# A minibinder and its substitutions at the surface of a VapC toxin

The starting design was a 66-residue minibinder with one short strand and three helices. Its target was a bacterial VapC family toxin from a type II toxin-antitoxin system.

Target: MALALDEEVPAEIVRLFERITDEGATVPSIWRYEVANVLLLPVRRQRIDVESFQAGLADLERLPVAVDGSSSDRAWDEGASIARRHGLTVYDAAYLELAIRLALPLATLDRKLAQAARAEGVEVIGG

Starting design: NNLPPAVIWDGPGIMKAIMAYLASDGELSMDEKLELLKREIDEKVSSPENREIFKRLVSMLYEAVR

Modelled complex:
Amino acid sequence: MALALDEEVPAEIVRLFERITDEGATVPSIWRYEVANVLLLPVRRQRIDVESFQAGLADLERLPVAVDGSSSDRAWDEGASIARRHGLTVYDAAYLELAIRLALPLATLDRKLAQAARAEGVEVIGG
Amino acid sequence: NNLPPAVIWDGPGIMKAIMAYLASDGELSMDEKLELLKREIDEKVSSPENREIFKRLVSMLYEAVR
Repeated sequence: MALALDEEVPAEIVRLFERITDEGATVPSIWRYEVANVLLLPVRRQRIDVESFQAGLADLERLPVAVDGSSSDRAWDEGASIARRHGLTVYDAAYLELAIRLALPLATLDRKLAQAARAEGVEVIGG
Repeated sequence: NNLPPAVIWDGPGIMKAIMAYLASDGELSMDEKLELLKREIDEKVSSPENREIFKRLVSMLYEAVR
């Protein structure tokens, strides 16, 4: 059981990577801030240098990911409403707001976001 | 197919899930989990460029949690 779990989770993560690169992805504008903030963690811990951090961001820029220019305009109306209805942060709600507005599936492994997405009739890939 | 992007990507959530997996208890060490992730990337991601992008990403997330 533990060994099977150790193998199943990596396969699911990588299947999501493949799906995103094969089909392309759209993200809200907050995405750029959030991925940079996550990749800054090992910099703060002095485990990678700034050059590696910048290279990592450049790598993400080469993926077929498009930033939606309208998502921040929705943050205080539709985004906040979704966040309140589902107990999400407005940051997480931005992904769901975008999925609803564009009528696209949401690729996530976050259980709470996935639950909210299904309640809104959004197809979830991953979770 | 050159269609517009077809999915909304919760990238930060996926990255956090990777870190949680690497840090999790189990039969494999964190180093073994990292190597398993890299092997899965090599097996399932067809683009050599995307393989290298994802392997660098998971290595950076490993550095966040080790």

All structures and binding outcomes here were computed from modeled complexes, not measured.

The binder's strand, Val7 to Trp9, paired with the target backbone at Thr26, Pro105 and Ala107. Its first helix lay against hydrophobic target residues including Ile13, Leu16 and Val35. The second covered the target's Pro10 and Val14, and the third spanned its Phe17, Leu63 and Arg47.

Each mutant was built on and compared with the reference, the best design up to that point. Substitutions were carried forward only where stated.

## K33F and E63Q

K33F with E63Q was predicted to bind neither more tightly nor more loosely than the starting design. Phe33 reached the target's Val9 and Pro10, while Gln63 stayed against its Arg47 and Ile48. Binder Tyr21 lost contact with target Asp6 and Pro10, perhaps canceling the new packing.

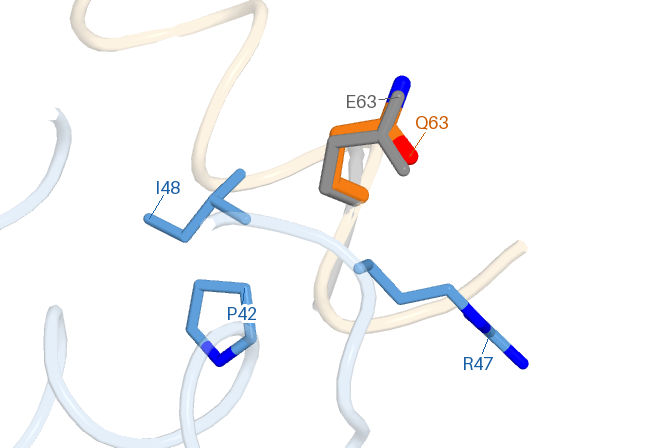
E63Q is shown with the old side chain gray, the new one orange, and target Pro42, Arg47 and Ile48 blue. These views use one predicted model apiece and draw its polar contacts as dashes; the text follows the consensus of the predictions, so the two can differ.

## N50D

N50D was expected to strengthen the complex, and this mutant became the reference. In the third helix, Asn50 had merely rested against target Thr21. Asp50 hydrogen-bonded to it and also touched target Leu63, while binder Ile41 and Val45 gained contact with target Phe17. A carboxylate is a good acceptor for a threonine hydroxyl, and may have seated this region better.

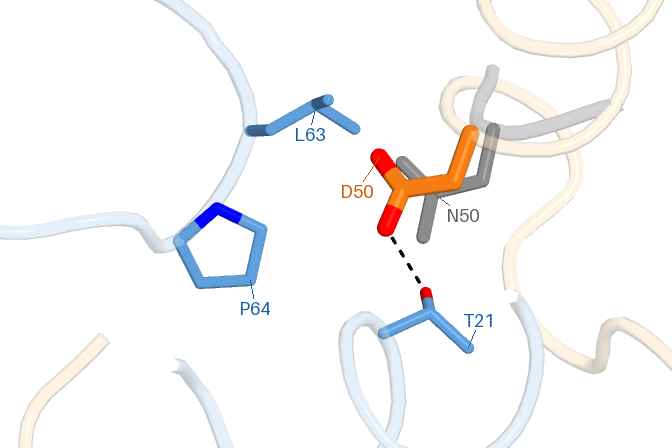
N50D is shown with target Thr21, Leu63 and Pro64.

## G26S

With G26S, the predicted association was on par with the reference. The loop serine formed a hydrogen bond to target Asp6, which glycine had only grazed. The backbones of binder Glu27 and Leu28 lost their bonds to that aspartate, suggesting an even exchange.

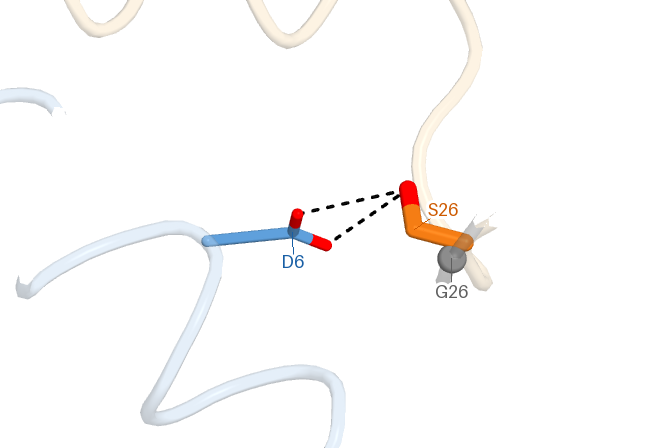
G26S is shown with target Asp6.

## I53E

Against the reference, I53E was computed to bind worse. Ile53, in the third helix, had lain against target Asp59, Arg62 and Leu63. Glutamate formed a salt bridge with Arg62, but gave up Leu63 and brought negative charge close to Asp59. Repulsion and lost hydrophobic contact probably outweighed the new ion pair.

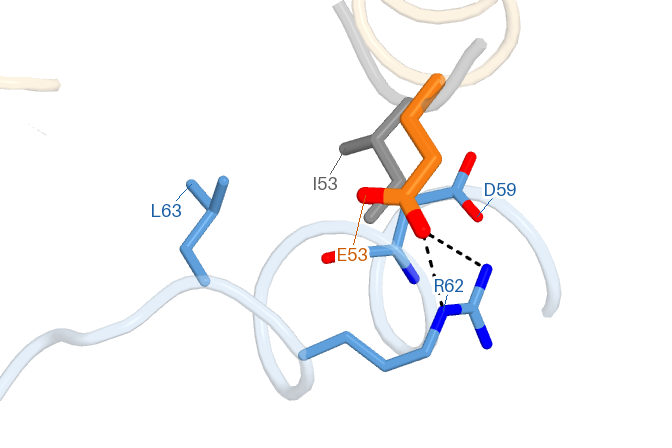
I53E is shown with target Asp59, Arg62 and Leu63.

## S46G

The predicted effect of S46G on binding was negligible. Glycine removed a hydrogen bond from this binder loop to target Asp22, so that bond apparently contributed little.

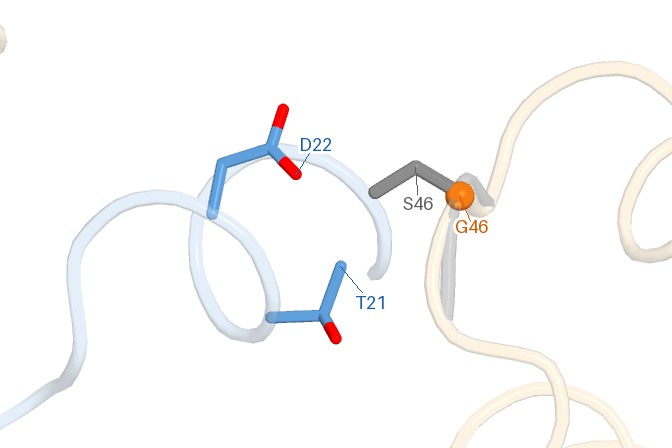
S46G is shown with target Thr21 and Asp22.

## Y21R and F54S

Y21R with F54S was predicted to make a looser binder. Tyr21, in the first helix, had covered target Asp6, Val9 and Pro10 and bonded to the Asp6 backbone; arginine kept only Pro10. In the third helix, Ser54 still touched target Phe17 but lacked phenylalanine's reach to Leu63. Lost aromatic packing was a plausible cause, although neither substitution was tested alone.

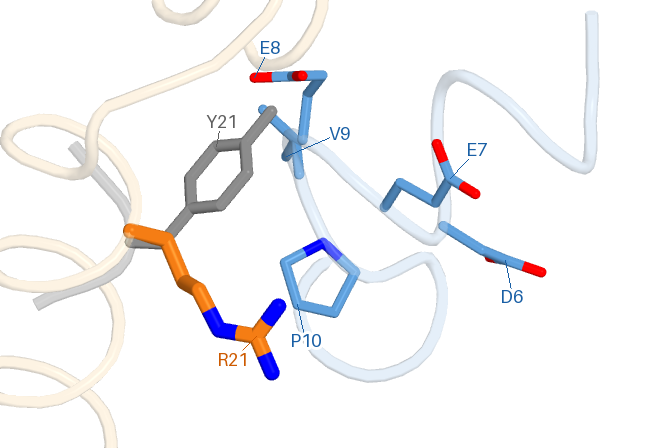
Y21R is shown with target Asp6 through Pro10.

## M19A and E49M

M19A with E49M was expected to leave the complex about as stable as before. Ala19 no longer reached target Leu41, and Met49 replaced a salt bridge to target Arg62 with simple packing. Neither original interaction seemed essential.

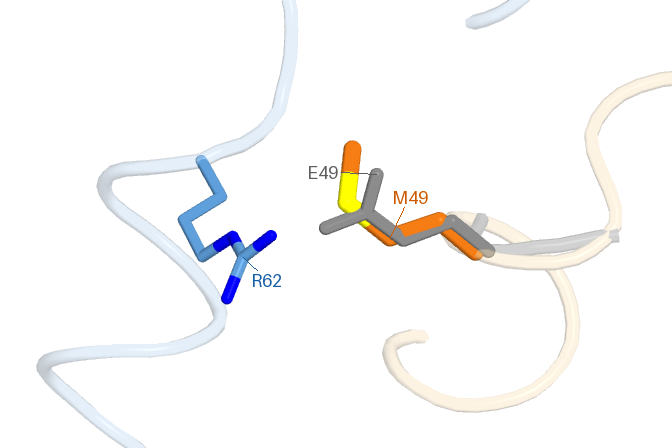
E49M is shown with target Arg62.

## I8S and R66Q

For the mutant carrying I8S and R66Q, modeled association matched the reference. Ser8 lost packing against target Thr26, Tyr95 and Leu104, but kept the strand pairing and bonded to the Tyr95 backbone. Gln66 removed a positive charge near target Arg47, which gained a salt bridge with binder Glu63. These polar gains may have offset the smaller hydrophobic surface.

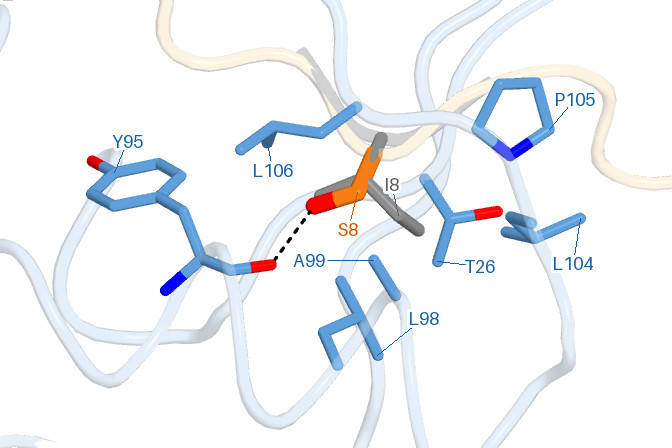
I8S is shown with target residues including Tyr95, Leu98, Ala99 and Leu106.

## K33G and L36T

K33G with L36T was computed to be equivalent to the reference. Both lay in the second helix, where Lys33 had scarcely met the target. Thr36 kept leucine's contact with target Pro10 and lost that with Glu7, apparently at little cost.

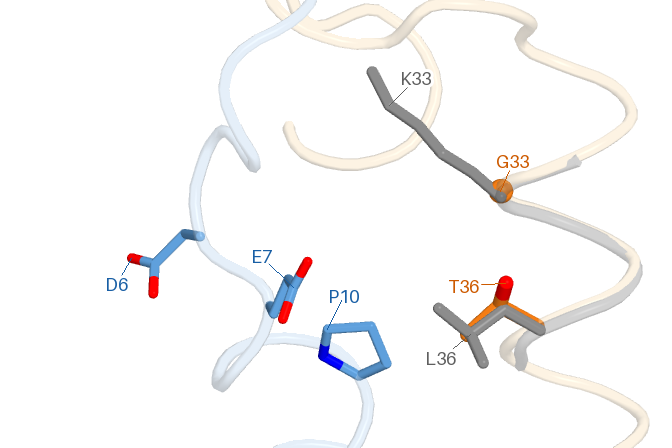
L36T and K33G are shown with target Asp6, Glu7 and Pro10.

## I14L

The predicted effect of I14L was favorable, and it joined N50D in the reference. Ile14, in the first helix, had touched target Leu16 and Thr108, whereas leucine reached Ile13, Leu16, Phe17 and Leu109. Binder Leu57 also gained contact with Phe17. The two isomers differ in where they branch, so shape probably accounted for the better fit to this hydrophobic patch.

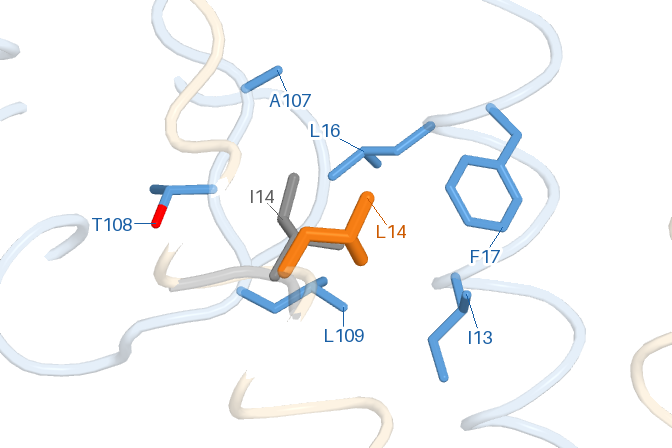
I14L is shown with target residues including Ile13, Leu16, Phe17 and Leu109.

## P5Y and V7I

P5Y with V7I was predicted to make a tighter binder, and both were carried forward. Pro5 had only brushed target Leu104. Tyr5 lay against target Gly24, Ala25 and Pro64 to Ala66, with hydrogen bonds involving backbone to Glu23 and Thr26. Ile7 traded target Pro105 and Ala107 for Ile20 and Ile125, and both it and binder Ala6 gained backbone bonds to Gly24.

Replacing proline frees a backbone NH, which may have helped extend the pairing, but the two substitutions' contributions were not separated.

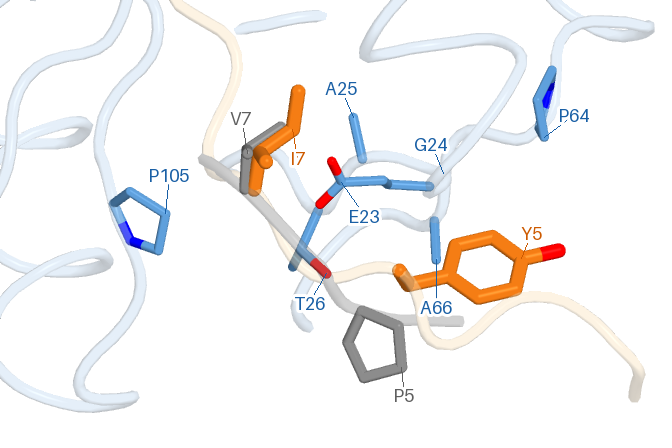
V7I and P5Y are shown with target Glu23 through Thr26, Pro64, Ala66 and Pro105.

## V65D

V65D was expected to leave the strength of the complex unchanged. At the end of the third helix, aspartate turned a glancing contact with target Arg45 into a salt bridge, while binder Arg66 lost packing against target Arg47. The cost of desolvating the charges may have absorbed any gain.

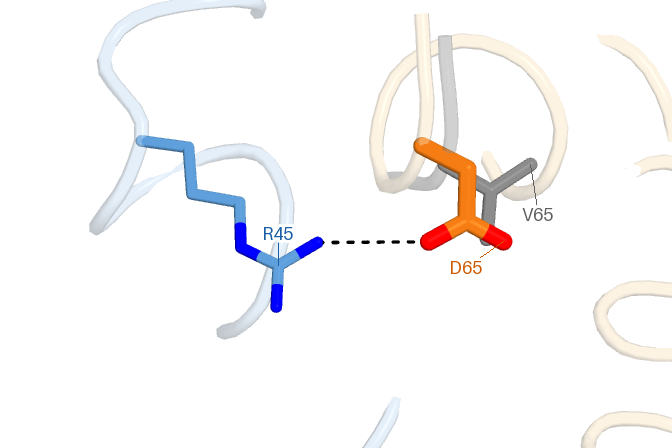
V65D is shown with target Arg45.

## I7L

With I7L, predicted association remained level with the reference. Leucine kept the backbone bond to target Thr26 and contacts with Arg19, Ala25 and Ile125. Its contact with target Ile20 and the binder's backbone bonds to Gly24 disappeared, suggesting that these were dispensable.

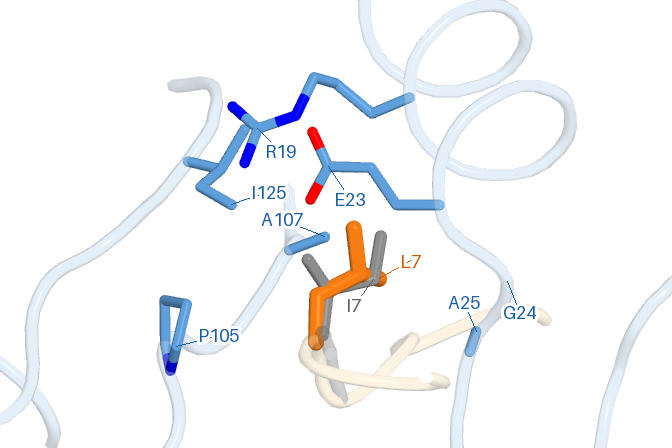
I7L is shown with target residues including Arg19, Gly24, Ala25 and Ile125.

## W9L

W9L was computed to bind about as well as the reference. Trp9 had reached target Ile20, Val27, Trp31, Leu63 and Val65. Leucine touched only Ile20 and Ala25, while retaining the backbone bond to target Thr26. The contacts did not explain why so much packing could be spared.

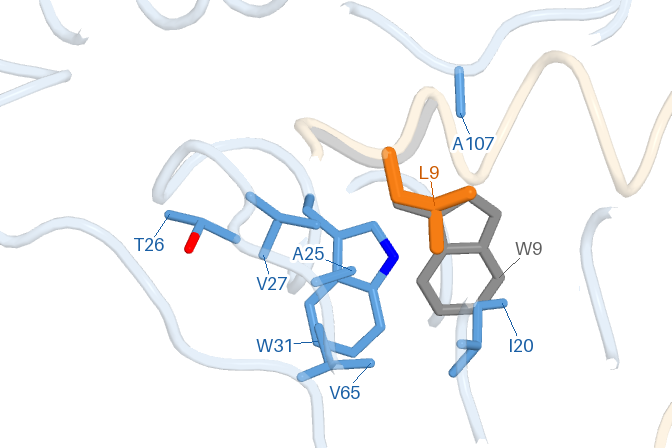
W9L is shown with target residues including Ile20, Ala25, Val27 and Trp31.

## P12R and L14M

P12R with L14M had no appreciable predicted effect on binding. Arg12 exchanged proline's packing against target Val35 and Tyr95 for salt bridges with Glu34 and Asp92. Met14 lost target Leu109 but retained Ile13, Leu16 and Phe17, possibly the more important part of the patch.

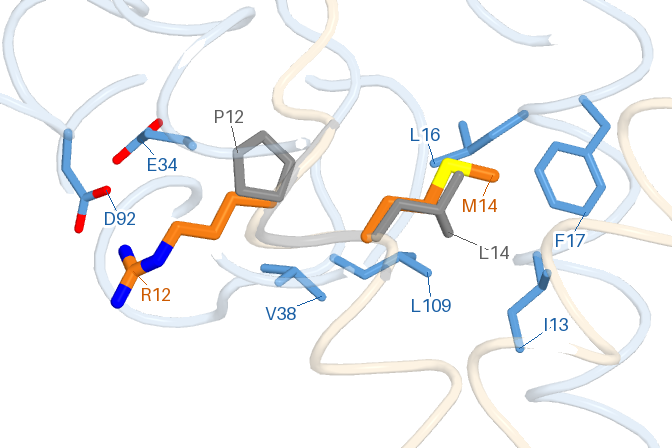
L14M and P12R are shown with target residues including Ile13, Phe17, Glu34 and Asp92.

## P4I

P4I was predicted to make the binder neither tighter nor looser. In the N-terminal loop, proline's packing against target Glu23 gave way to a backbone hydrogen bond with the same residue, seemingly of similar worth.

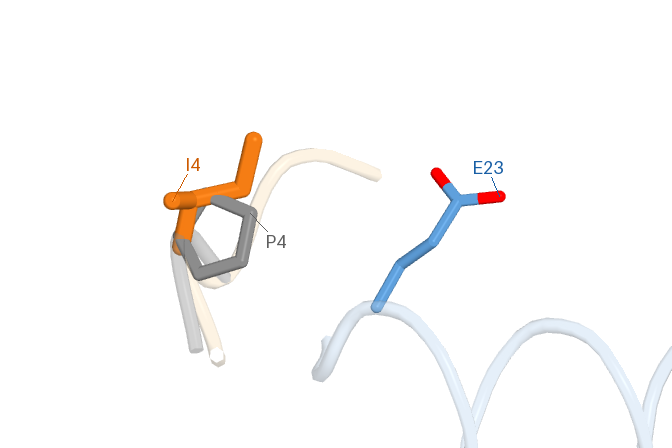
P4I is shown with target Glu23.

## L14M and G26Y

L14M with G26Y was expected neither to strengthen nor to weaken the complex. Methionine again held target Ile13, Leu16 and Phe17 without Leu109, and Tyr26 settled against target Asp6. This second pairing supported methionine as a stand-in for leucine, though without isolating it.

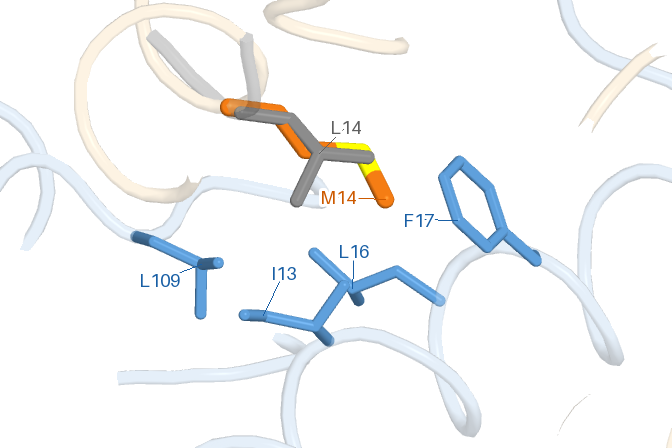
L14M is shown with target Ile13, Leu16, Phe17 and Leu109.

## E27M

For E27M, modeled association was comparable to the reference. Methionine added a contact with target Leu3, to no evident benefit. The loop's hydrogen bond to target Asp6 came from the backbone and survived the change of side chain.

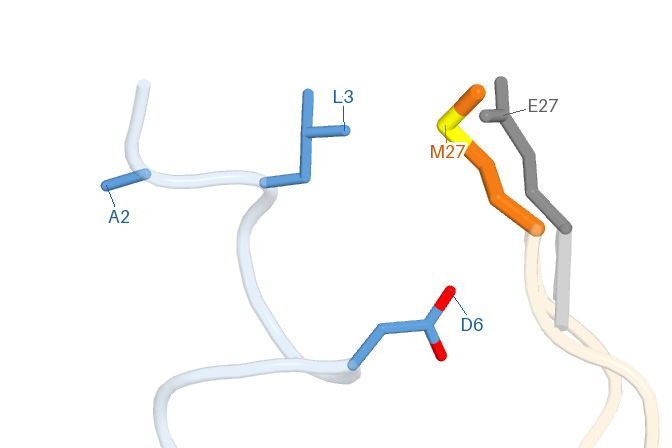
E27M is shown with target Ala2, Leu3 and Asp6.

## V65E

Compared with the reference, V65E gave equivalent computed binding. Glutamate only skirted target Arg45 and Arg47, while binder Arg66 lost both its packing and its like-charge approach to Arg47. As with aspartate, an acid here seemed to offer no net advantage.

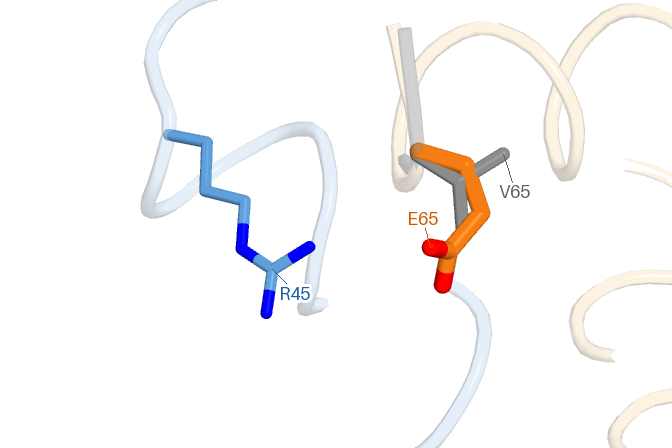
V65E is shown with target Arg45.

## The resulting design

The best design carried P5Y, V7I, I14L and N50D. It was predicted to bind far better than the starting design, and its interface was modeled with confidence.

Final design: NNLPYAIIWDGPGLMKAIMAYLASDGELSMDEKLELLKREIDEKVSSPEDREIFKRLVSMLYEAVR

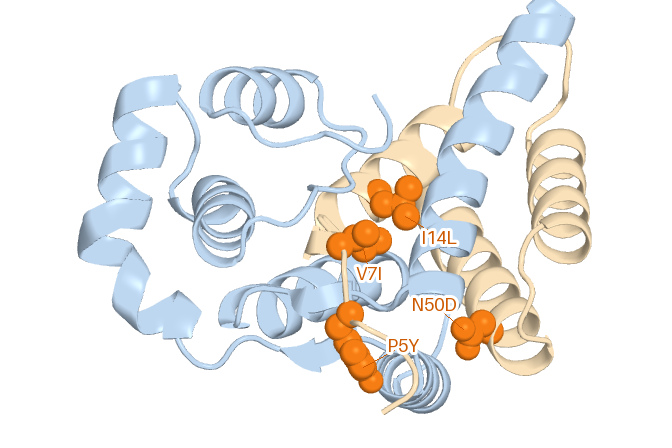
The final complex is shown with the target pale blue, the binder pale orange and the substituted side chains as orange spheres.

## What the target asked of a binder

The predictions favored hydrophobic coverage of the target's Ile13, Leu16, Phe17 and Leu63. At binder position 14, leucine outperformed isoleucine, and methionine appeared acceptable. Position 53 preferred isoleucine to an acid, while position 50 favored aspartate, which could accept a hydrogen bond from target Thr21.

They also favored an extended segment paired with the target backbone, with binder Tyr5 accompanied by isoleucine or leucine at position 7. Smaller side chains were tolerated at positions 8 and 9 in mutants that kept those residues' backbone bonds.

The changes to avoid were a negative charge at binder position 53, beside target Asp59, and the joint loss of the binder's aromatic Tyr21 and Phe54. Mutants that added salt bridges at positions 12, 63 or 65 brought no predicted gain, suggesting that close fit mattered more on this surface than additional charge pairs.